User: The target is a GyrI-like small molecule binding domain-containing protein from Pseudoalteromonas.

Its sequence is: MFLAHGLWRVYMQPPYAYMSLKGAFNKEGVLAFQDDLRAYAGKFPAHSITYGVVDLSEFEMSTADSIEDTRQYFTGVTQRGLKHVDYVGANVLARHVLTQLWQGTATSITFYANMAELVSQQPQHEGNIKRLVEISFKHPD

The starting design, a 65-residue minibinder, is: MEGETEEEKKERQKKEFLEKLKHDPEVRAKLKANGFTEEDIEELIELVENSDVDYAPYYKYLIGP

In silico complex, binder last:
Amino acid sequence: MFLAHGLWRVYMQPPYAYMSLKGAFNKEGVLAFQDDLRAYAGKFPAHSITYGVVDLSEFEMSTADSIEDTRQYFTGVTQRGLKHVDYVGANVLARHVLTQLWQGTATSITFYANMAELVSQQPQHEGNIKRLVEISFKHPD
Amino acid sequence: MEGETEEEKKERQKKEFLEKLKHDPEVRAKLKANGFTEEDIEELIELVENSDVDYAPYYKYLIGP
């Protein structure tokens, strides 16, 4: 059993889910993160989370053995009604991998360089982003 | 008996991947065919150089079929 790695924080207010990822994730960390997301979303009516904002500015990457788990998770959330994800601050590898993983799903994605750019284009997110940044990063154990 | 440690193997594989990204025209052409600009390739090289994460297994997902 490997120790899970990766840090995250999540704030959901339907129809929106907001999250930040930090550091490098291993497979165990990705699975723990996905479990946490499912538990949080389960507090709301089915299909009520339709938009995501994902801050990747402090994210390094996941290990490649987590790609299939991530693809399966993306398929699941698309089927549950996720329409669009705004990514913030993704590095070059993350941008290209995420584009491939969402290819062919009904969910669309957009990349922003930073939070200021996102809020400038989508000012409705400002309050919830301020809420998100007050949340401490969660460690998987 | 003489053999490569796991750490030495990972460092060799990282160096091999970096050499391909920097200098192999077929690898660079495949990346460009899959949407990488020249600037993207340079950013990828920097990312790999400065990280302890093994990014080489991602290559097959970056070049498509």

What site does it recognize?

Expert: The site combines a target loop, E60 to T63, with neighboring helices that expose hydrophobic A64, I67, V92, L93 and V97, bordered by polar N91, R95 and H96. The binder covers it with helices 3 and 4 and their adjoining loops. All structures and binding changes here are computed predictions, not measurements.

User: Taking the start as the working design, what does L47N/P57A do?

Expert: Binder L47, in helix 3, rests against target N91 and L93, while P57, in helix 4, meets target A64. The mutant is predicted to weaken binding. Both new residues only graze the target, and the binder loses its D40 hydrogen bond to target H96 and its E43 salt bridge to target R95. Polar asparagine probably covers this largely hydrophobic patch poorly, though neither replacement is tested alone.

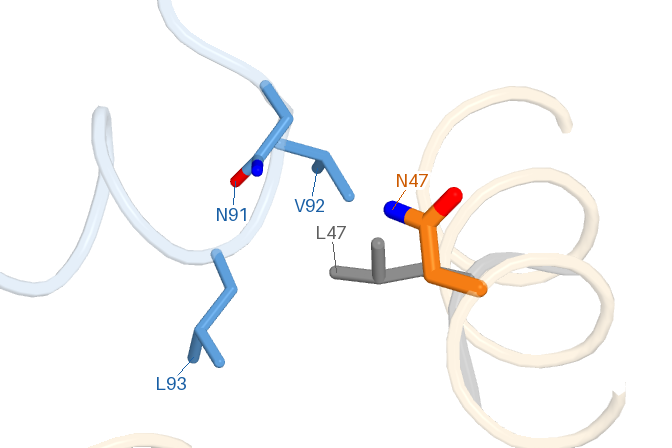
Close-up of L47N near target N91, V92 and L93, with the old side chain gray, the new one orange and target residues blue. In every panel, a dashed line is a polar contact in that particular model; only those that persist from model to model count as bonds in the text.

User: What about S51G/Y55L?

Expert: Both lie in the binder loop before helix 4, where S51 hydrogen-bonds to target E60 and Y55 lies against target M61 and L93. This mutant ranks far worse. G51 makes no lasting contact, and L55 only brushes target L93. Losing polar and hydrophobic contacts together, with a flexible glycine added, may loosen the loop.

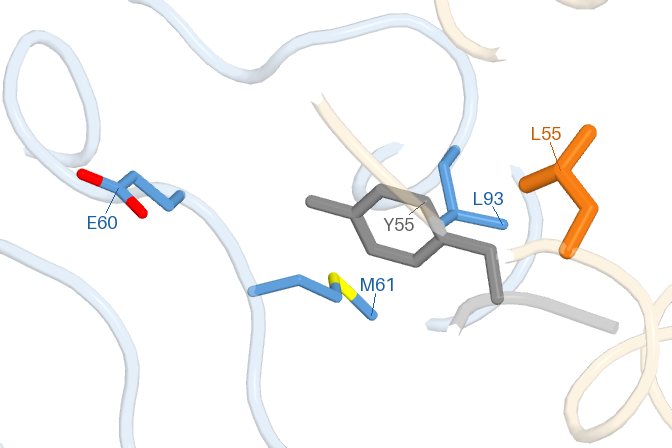
Y55L is shown with target E60, M61 and L93.

User: How does I45K/Y55F/L62V fare?

Expert: I45, in helix 3, has no regular partner on the target; Y55 touches target M61 and L93, and L62, in helix 4, shares that leucine. The combination is computed to be unfavorable. F55 keeps the tyrosine's contacts, but V62 merely skims target L93, V97 and Q100, and binder L47 comes off target L93. Valine may be too short to fill the space.

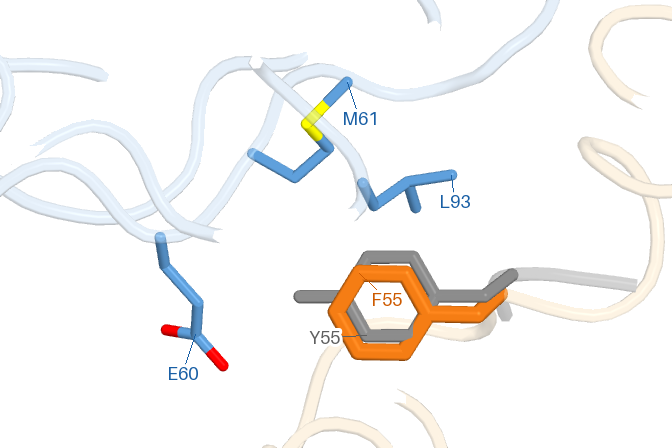
Y55F appears beside target E60, M61 and L93.

User: And L47T/Y55I?

Expert: L47 and Y55 both touch target L93, and reach target N91 and M61 respectively. Replacing them is predicted to destabilize the complex. T47 hardly reaches target V92 and L93, while I55 keeps target L93 but loses M61. Gains elsewhere, including a backbone hydrogen bond from binder D52 to target E60, come with lost links to target R95 and H96. The smaller, beta-branched side chains probably cover less surface.

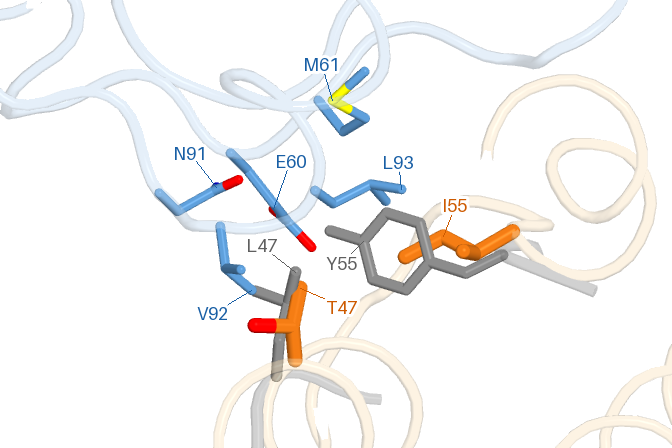
Y55I and L47T are drawn with target E60, M61, N91, V92 and L93.

User: What happens with F36L/L44V/L47Y?

Expert: F36, in the loop before helix 3, leans on target H96, L44 in that helix on target V92, and L47 on target N91 and L93. The mutant is predicted to weaken binding greatly. It cannot be placed reliably on the target, so no contacts explain the result. Shrinking two side chains while enlarging another may spoil the fit of this face.

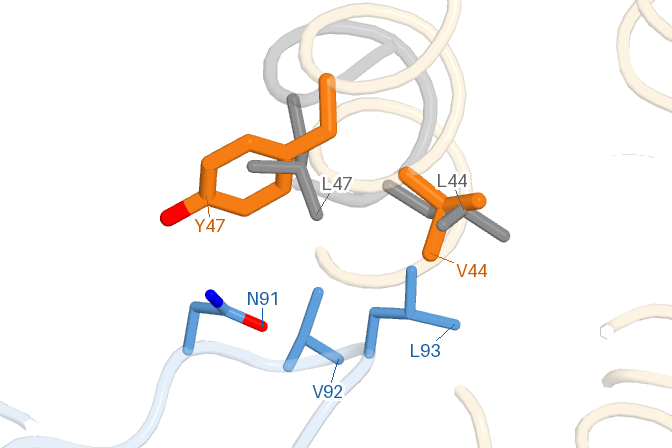
L47Y and L44V are shown with target N91, V92 and L93.

User: What is predicted for E43Y/S51R?

Expert: E43, in helix 3, touches target V92 and forms a salt bridge with target R95, and S51 hydrogen-bonds to target E60. The pair is computed to be highly unfavorable. No dependable bound arrangement emerges. Arginine could in principle pair with the target glutamate, but the added bulk at either position may be hard to accommodate.

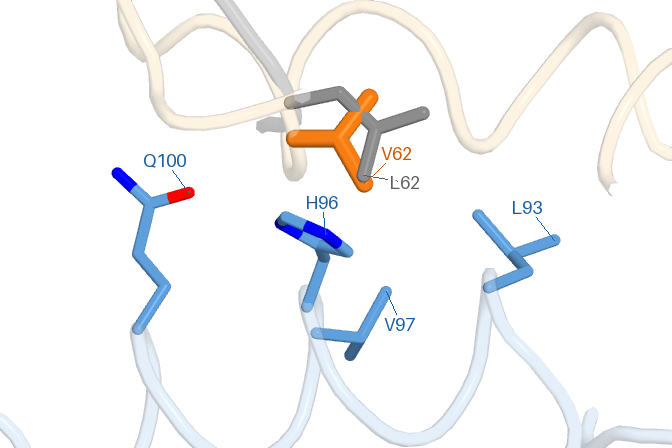
E43Y appears with target N91, V92 and R95.

User: How about F36Y/E43L/Y58Q?

Expert: F36 contacts target H96, and E43 target V92 and R95. Y58, in helix 4, nestles among target M61, S62, T63, A64, I67, L93 and V97, hydrogen-bonding to S62 and to the backbone of S62 and T63. The mutant ranks far worse, and its position on the target is uncertain. Glutamine lacks the ring that fills this pocket, a plausible cause, although the other replacements may contribute.

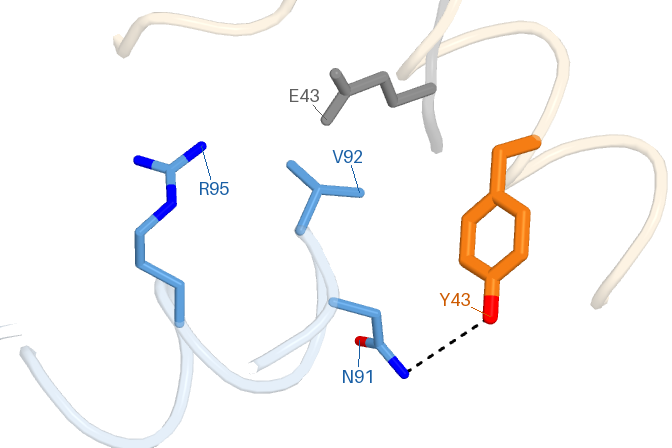
Y58Q, with the mutant laid onto the working design's pose, is shown among target S62, T63, A64, D65, S66, I67 and V97.

User: What does T37S/S51T/L62V do?

Expert: Loop residue T37 has no persistent target contact, S51 bonds to target E60, and L62 sits against target L93. The mutant is predicted to weaken binding. Neither S37 nor T51 engages the target, and V62 makes only glancing contact. Binder Y58 gains a hydrogen bond to the target A64 backbone but leaves target V97, and L47 again leaves target L93. That repeated loss suggests that leucine at 62 supports the surrounding packing.

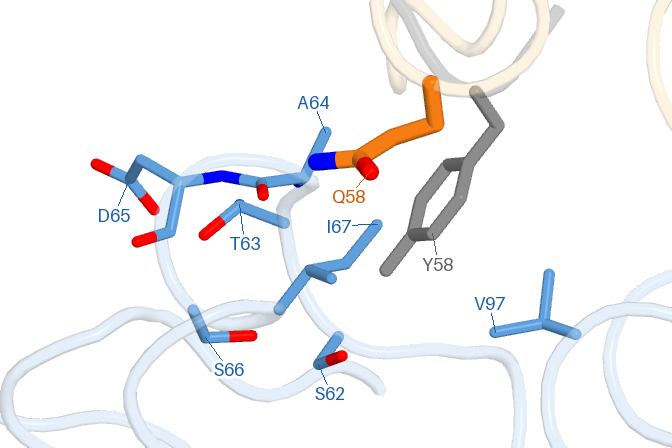
L62V is drawn with target L93, H96, V97 and Q100.

User: And L47M/Y55F/P57L?

Expert: L47 covers target N91 and L93, Y55 target M61 and L93, and P57 target A64. These replacements are predicted to destabilize the complex. M47 adds target V92, but F55 loses target M61 and L57 scarcely meets target A64. Binder Y58 also gives up a hydrogen bond to target S62 and its contact with V97, a disturbance that may outweigh methionine's extra reach.

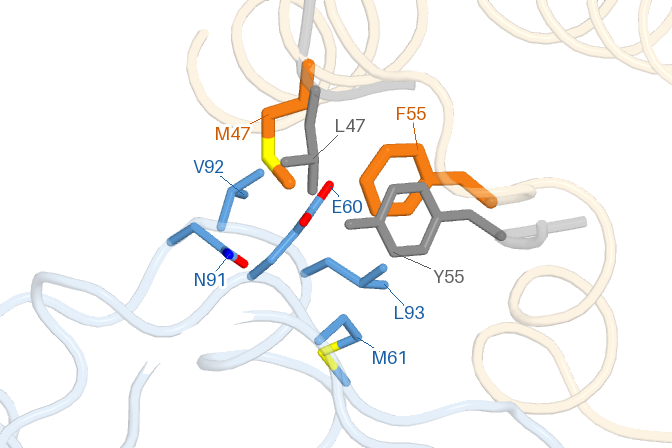
L47M and Y55F appear with target E60, M61, N91, V92 and L93.

User: How does F36L/S51G/Y55L compare?

Expert: These binder loop residues engage target H96, target E60, and target M61 and L93, respectively. The mutant is computed to be strongly unfavorable. There is no trustworthy placement from which to read contacts. It echoes the earlier S51G/Y55L result, so it says little about F36L itself.

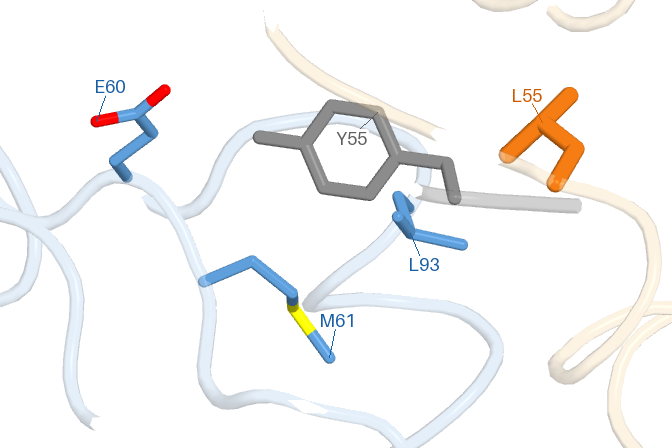
Y55L is pictured alongside target E60, M61 and L93.

User: What about L44I/Y55F?

Expert: L44 rests on target V92, and Y55 on target M61 and L93. The mutant ranks worse, so the start remains the working design. Both new residues keep those partners, and binder F36 gains target V92, but the links from D40 to target H96, E43 to target R95 and L47 to target N91 disappear. Even conservative replacements may shift how helix 3 sits.

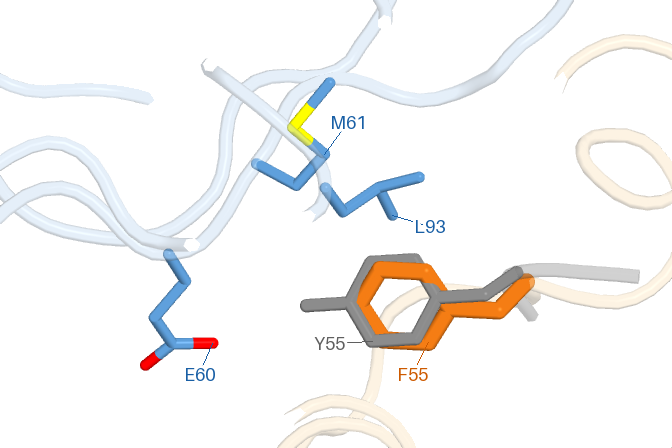
Y55F is seen with target E60, M61 and L93.

User: What happens with A56T/P57G?

Expert: In helix 4, A56 has no consistent target contact, while P57 lies against target A64. The mutant is predicted to strengthen binding and becomes the working design. T56 stays off the target and G57 only grazes target A64. Binder Y55 gains a hydrogen bond to the target E60 backbone, while S51 loses its bond to that residue. Removing a rigid proline may let the adjacent loop resettle, though threonine could also matter.

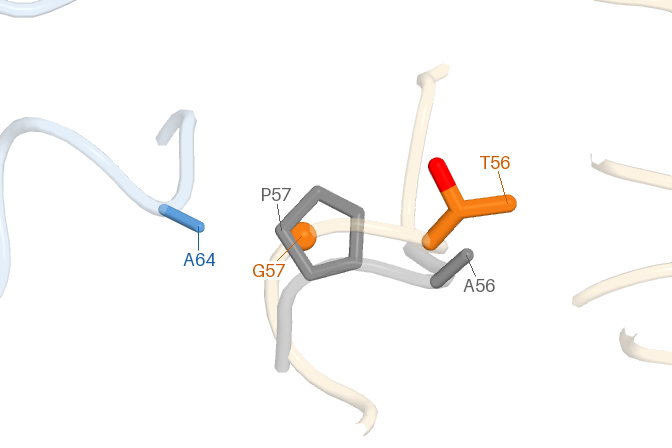
P57G and A56T are shown with target A64.

User: How does D40N/Y55S fare on that background?

Expert: D40, in helix 3, touches target V92, pairs with the charge of target R95 and hydrogen-bonds to target H96. Y55 engages target E60, M61 and L93. The mutant is predicted to destabilize the complex severely. N40 retains only target V92, and S55 barely reaches target M61. Binder L44 shifts from target V92 to L93, and V53 gains target M61 and T63, but this probably cannot offset losing both a charge pair and a large hydrophobic surface.

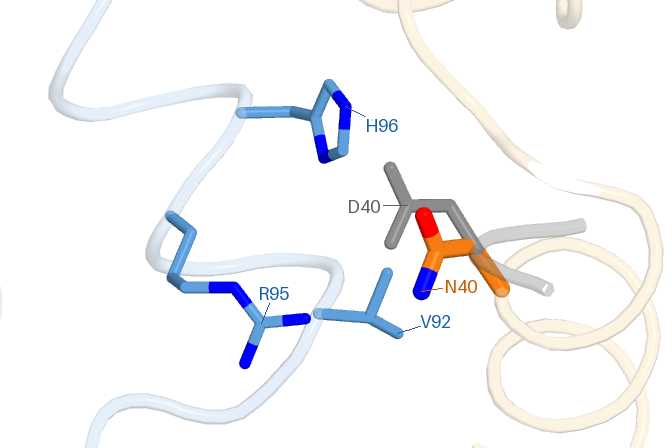
D40N appears beside target V92, R95 and H96.

User: And G64N?

Expert: Binder G64 sits in the C-terminal loop, without a stable target contact. The replacement is computed to be favorable and joins A56T/P57G in the working design. N64 lightly touches target Q100. As the only change it earns the credit, but so faint a contact explains little; asparagine might offer a polar partner or restrain the tail.

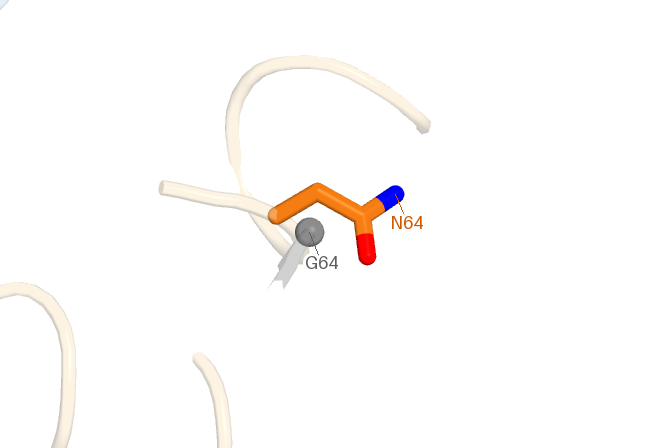
G64N is shown with no target residue close enough to draw.

User: What does V53I do?

Expert: V53, in the loop before helix 4, leans on target E60. The mutant ranks worse and is not kept. I53 holds that contact and adds target A24, so the contacts do not explain the result. Touching more of the target does not guarantee a better fit.

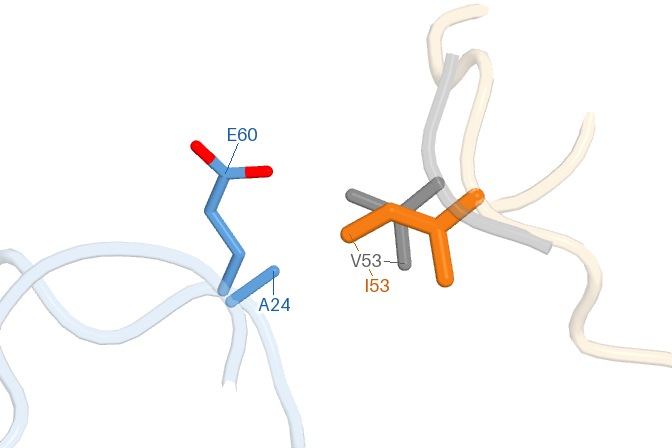
V53I is drawn with target A24 and E60.

User: How about D52K?

Expert: D52, in the same loop, has no sustained contact with the target. The replacement is predicted to leave binding about unchanged, and the working design keeps aspartate. K52 finds no partner either, which probably explains why reversing the charge matters so little.

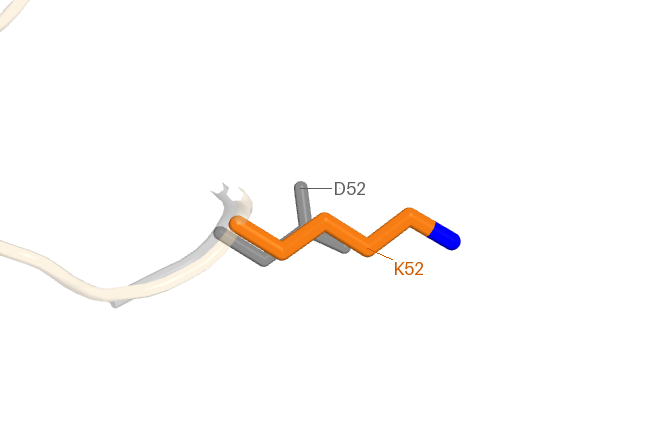
D52K is shown with no target residue near enough to include.

User: What is predicted for K20L/V53I/Y55L?

Expert: K20, in helix 1, does not engage the target. V53 touches target E60, while Y55 bonds to that residue's backbone and covers target M61 and L93. The mutant is predicted to stabilize the complex and becomes the working design.

L20 stays off the interface, I53 now lies against target A24, M61, S62 and T63, and L55 keeps target M61 and L93. Binder S51 and the D52 backbone hydrogen-bond to target E60, and F36 gains target V92. Meanwhile, D40 loses its bond to target H96, E43 its salt bridge to target R95, and L44 its contact with target V92.

V53I alone and Y55L alongside S51G rank worse, so context appears decisive. A smaller residue at 55 may let isoleucine settle while serine holds the loop, though an indirect effect of K20L cannot be excluded.

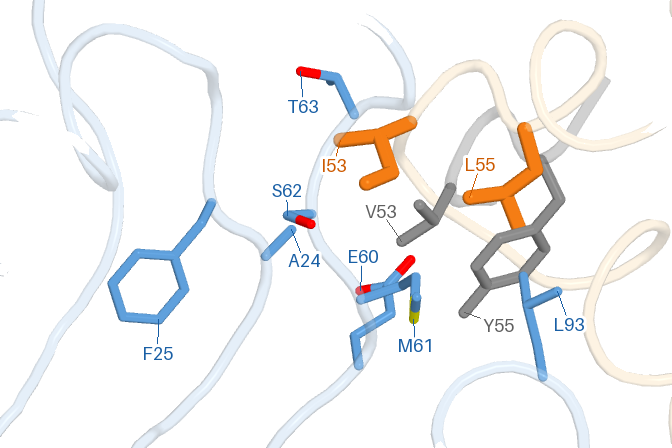
V53I and Y55L appear with target A24, F25, E60, M61, S62, T63 and L93.

User: Which design ranks best overall?

Expert: The one carrying K20L/V53I/Y55L/A56T/P57G/G64N, which ranks far better than the start and has a confidently predicted interface.

Its sequence is: MEGETEEEKKERQKKEFLELLKHDPEVRAKLKANGFTEEDIEELIELVENSDIDLTGYYKYLINP

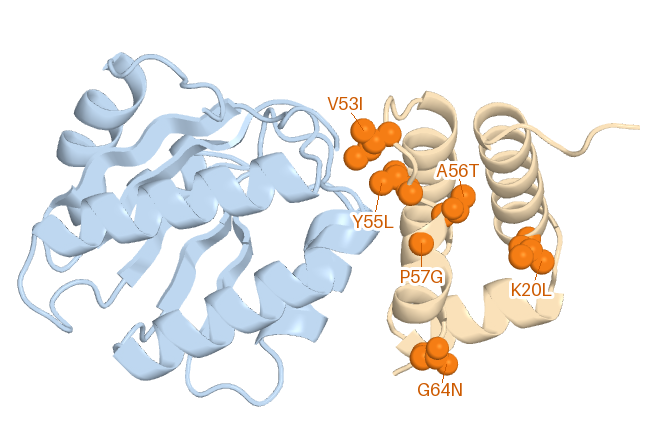
The whole final complex has the target pale blue, the binder pale orange and side chains that differ from the start as orange spheres.

User: What does this target want from a binder?

Expert: The predictions favor a hydrophobic center with polar edges. Binder Y58 supplies an aromatic ring and hydrogen bonding beside target S62, with Y61 against target I67. Leucines at binder positions 44, 47, 55 and 62 surround target L93, and F36 covers target V92 and H96. At the edges, acidic D40 pairs with target R95, small polar S51 and the D52 backbone bond to target E60, and backbone hydrogen bonds link Y61 and N64 to target Q100.

The predictions also favor keeping A56T/P57G together, and K20L/V53I/Y55L together. They argue against V53I alone and, with less certainty because the replacements come in groups, against removing the Y58 ring or the D40 charge, replacing S51, shortening L62, or putting small polar side chains at binder positions 47 and 55.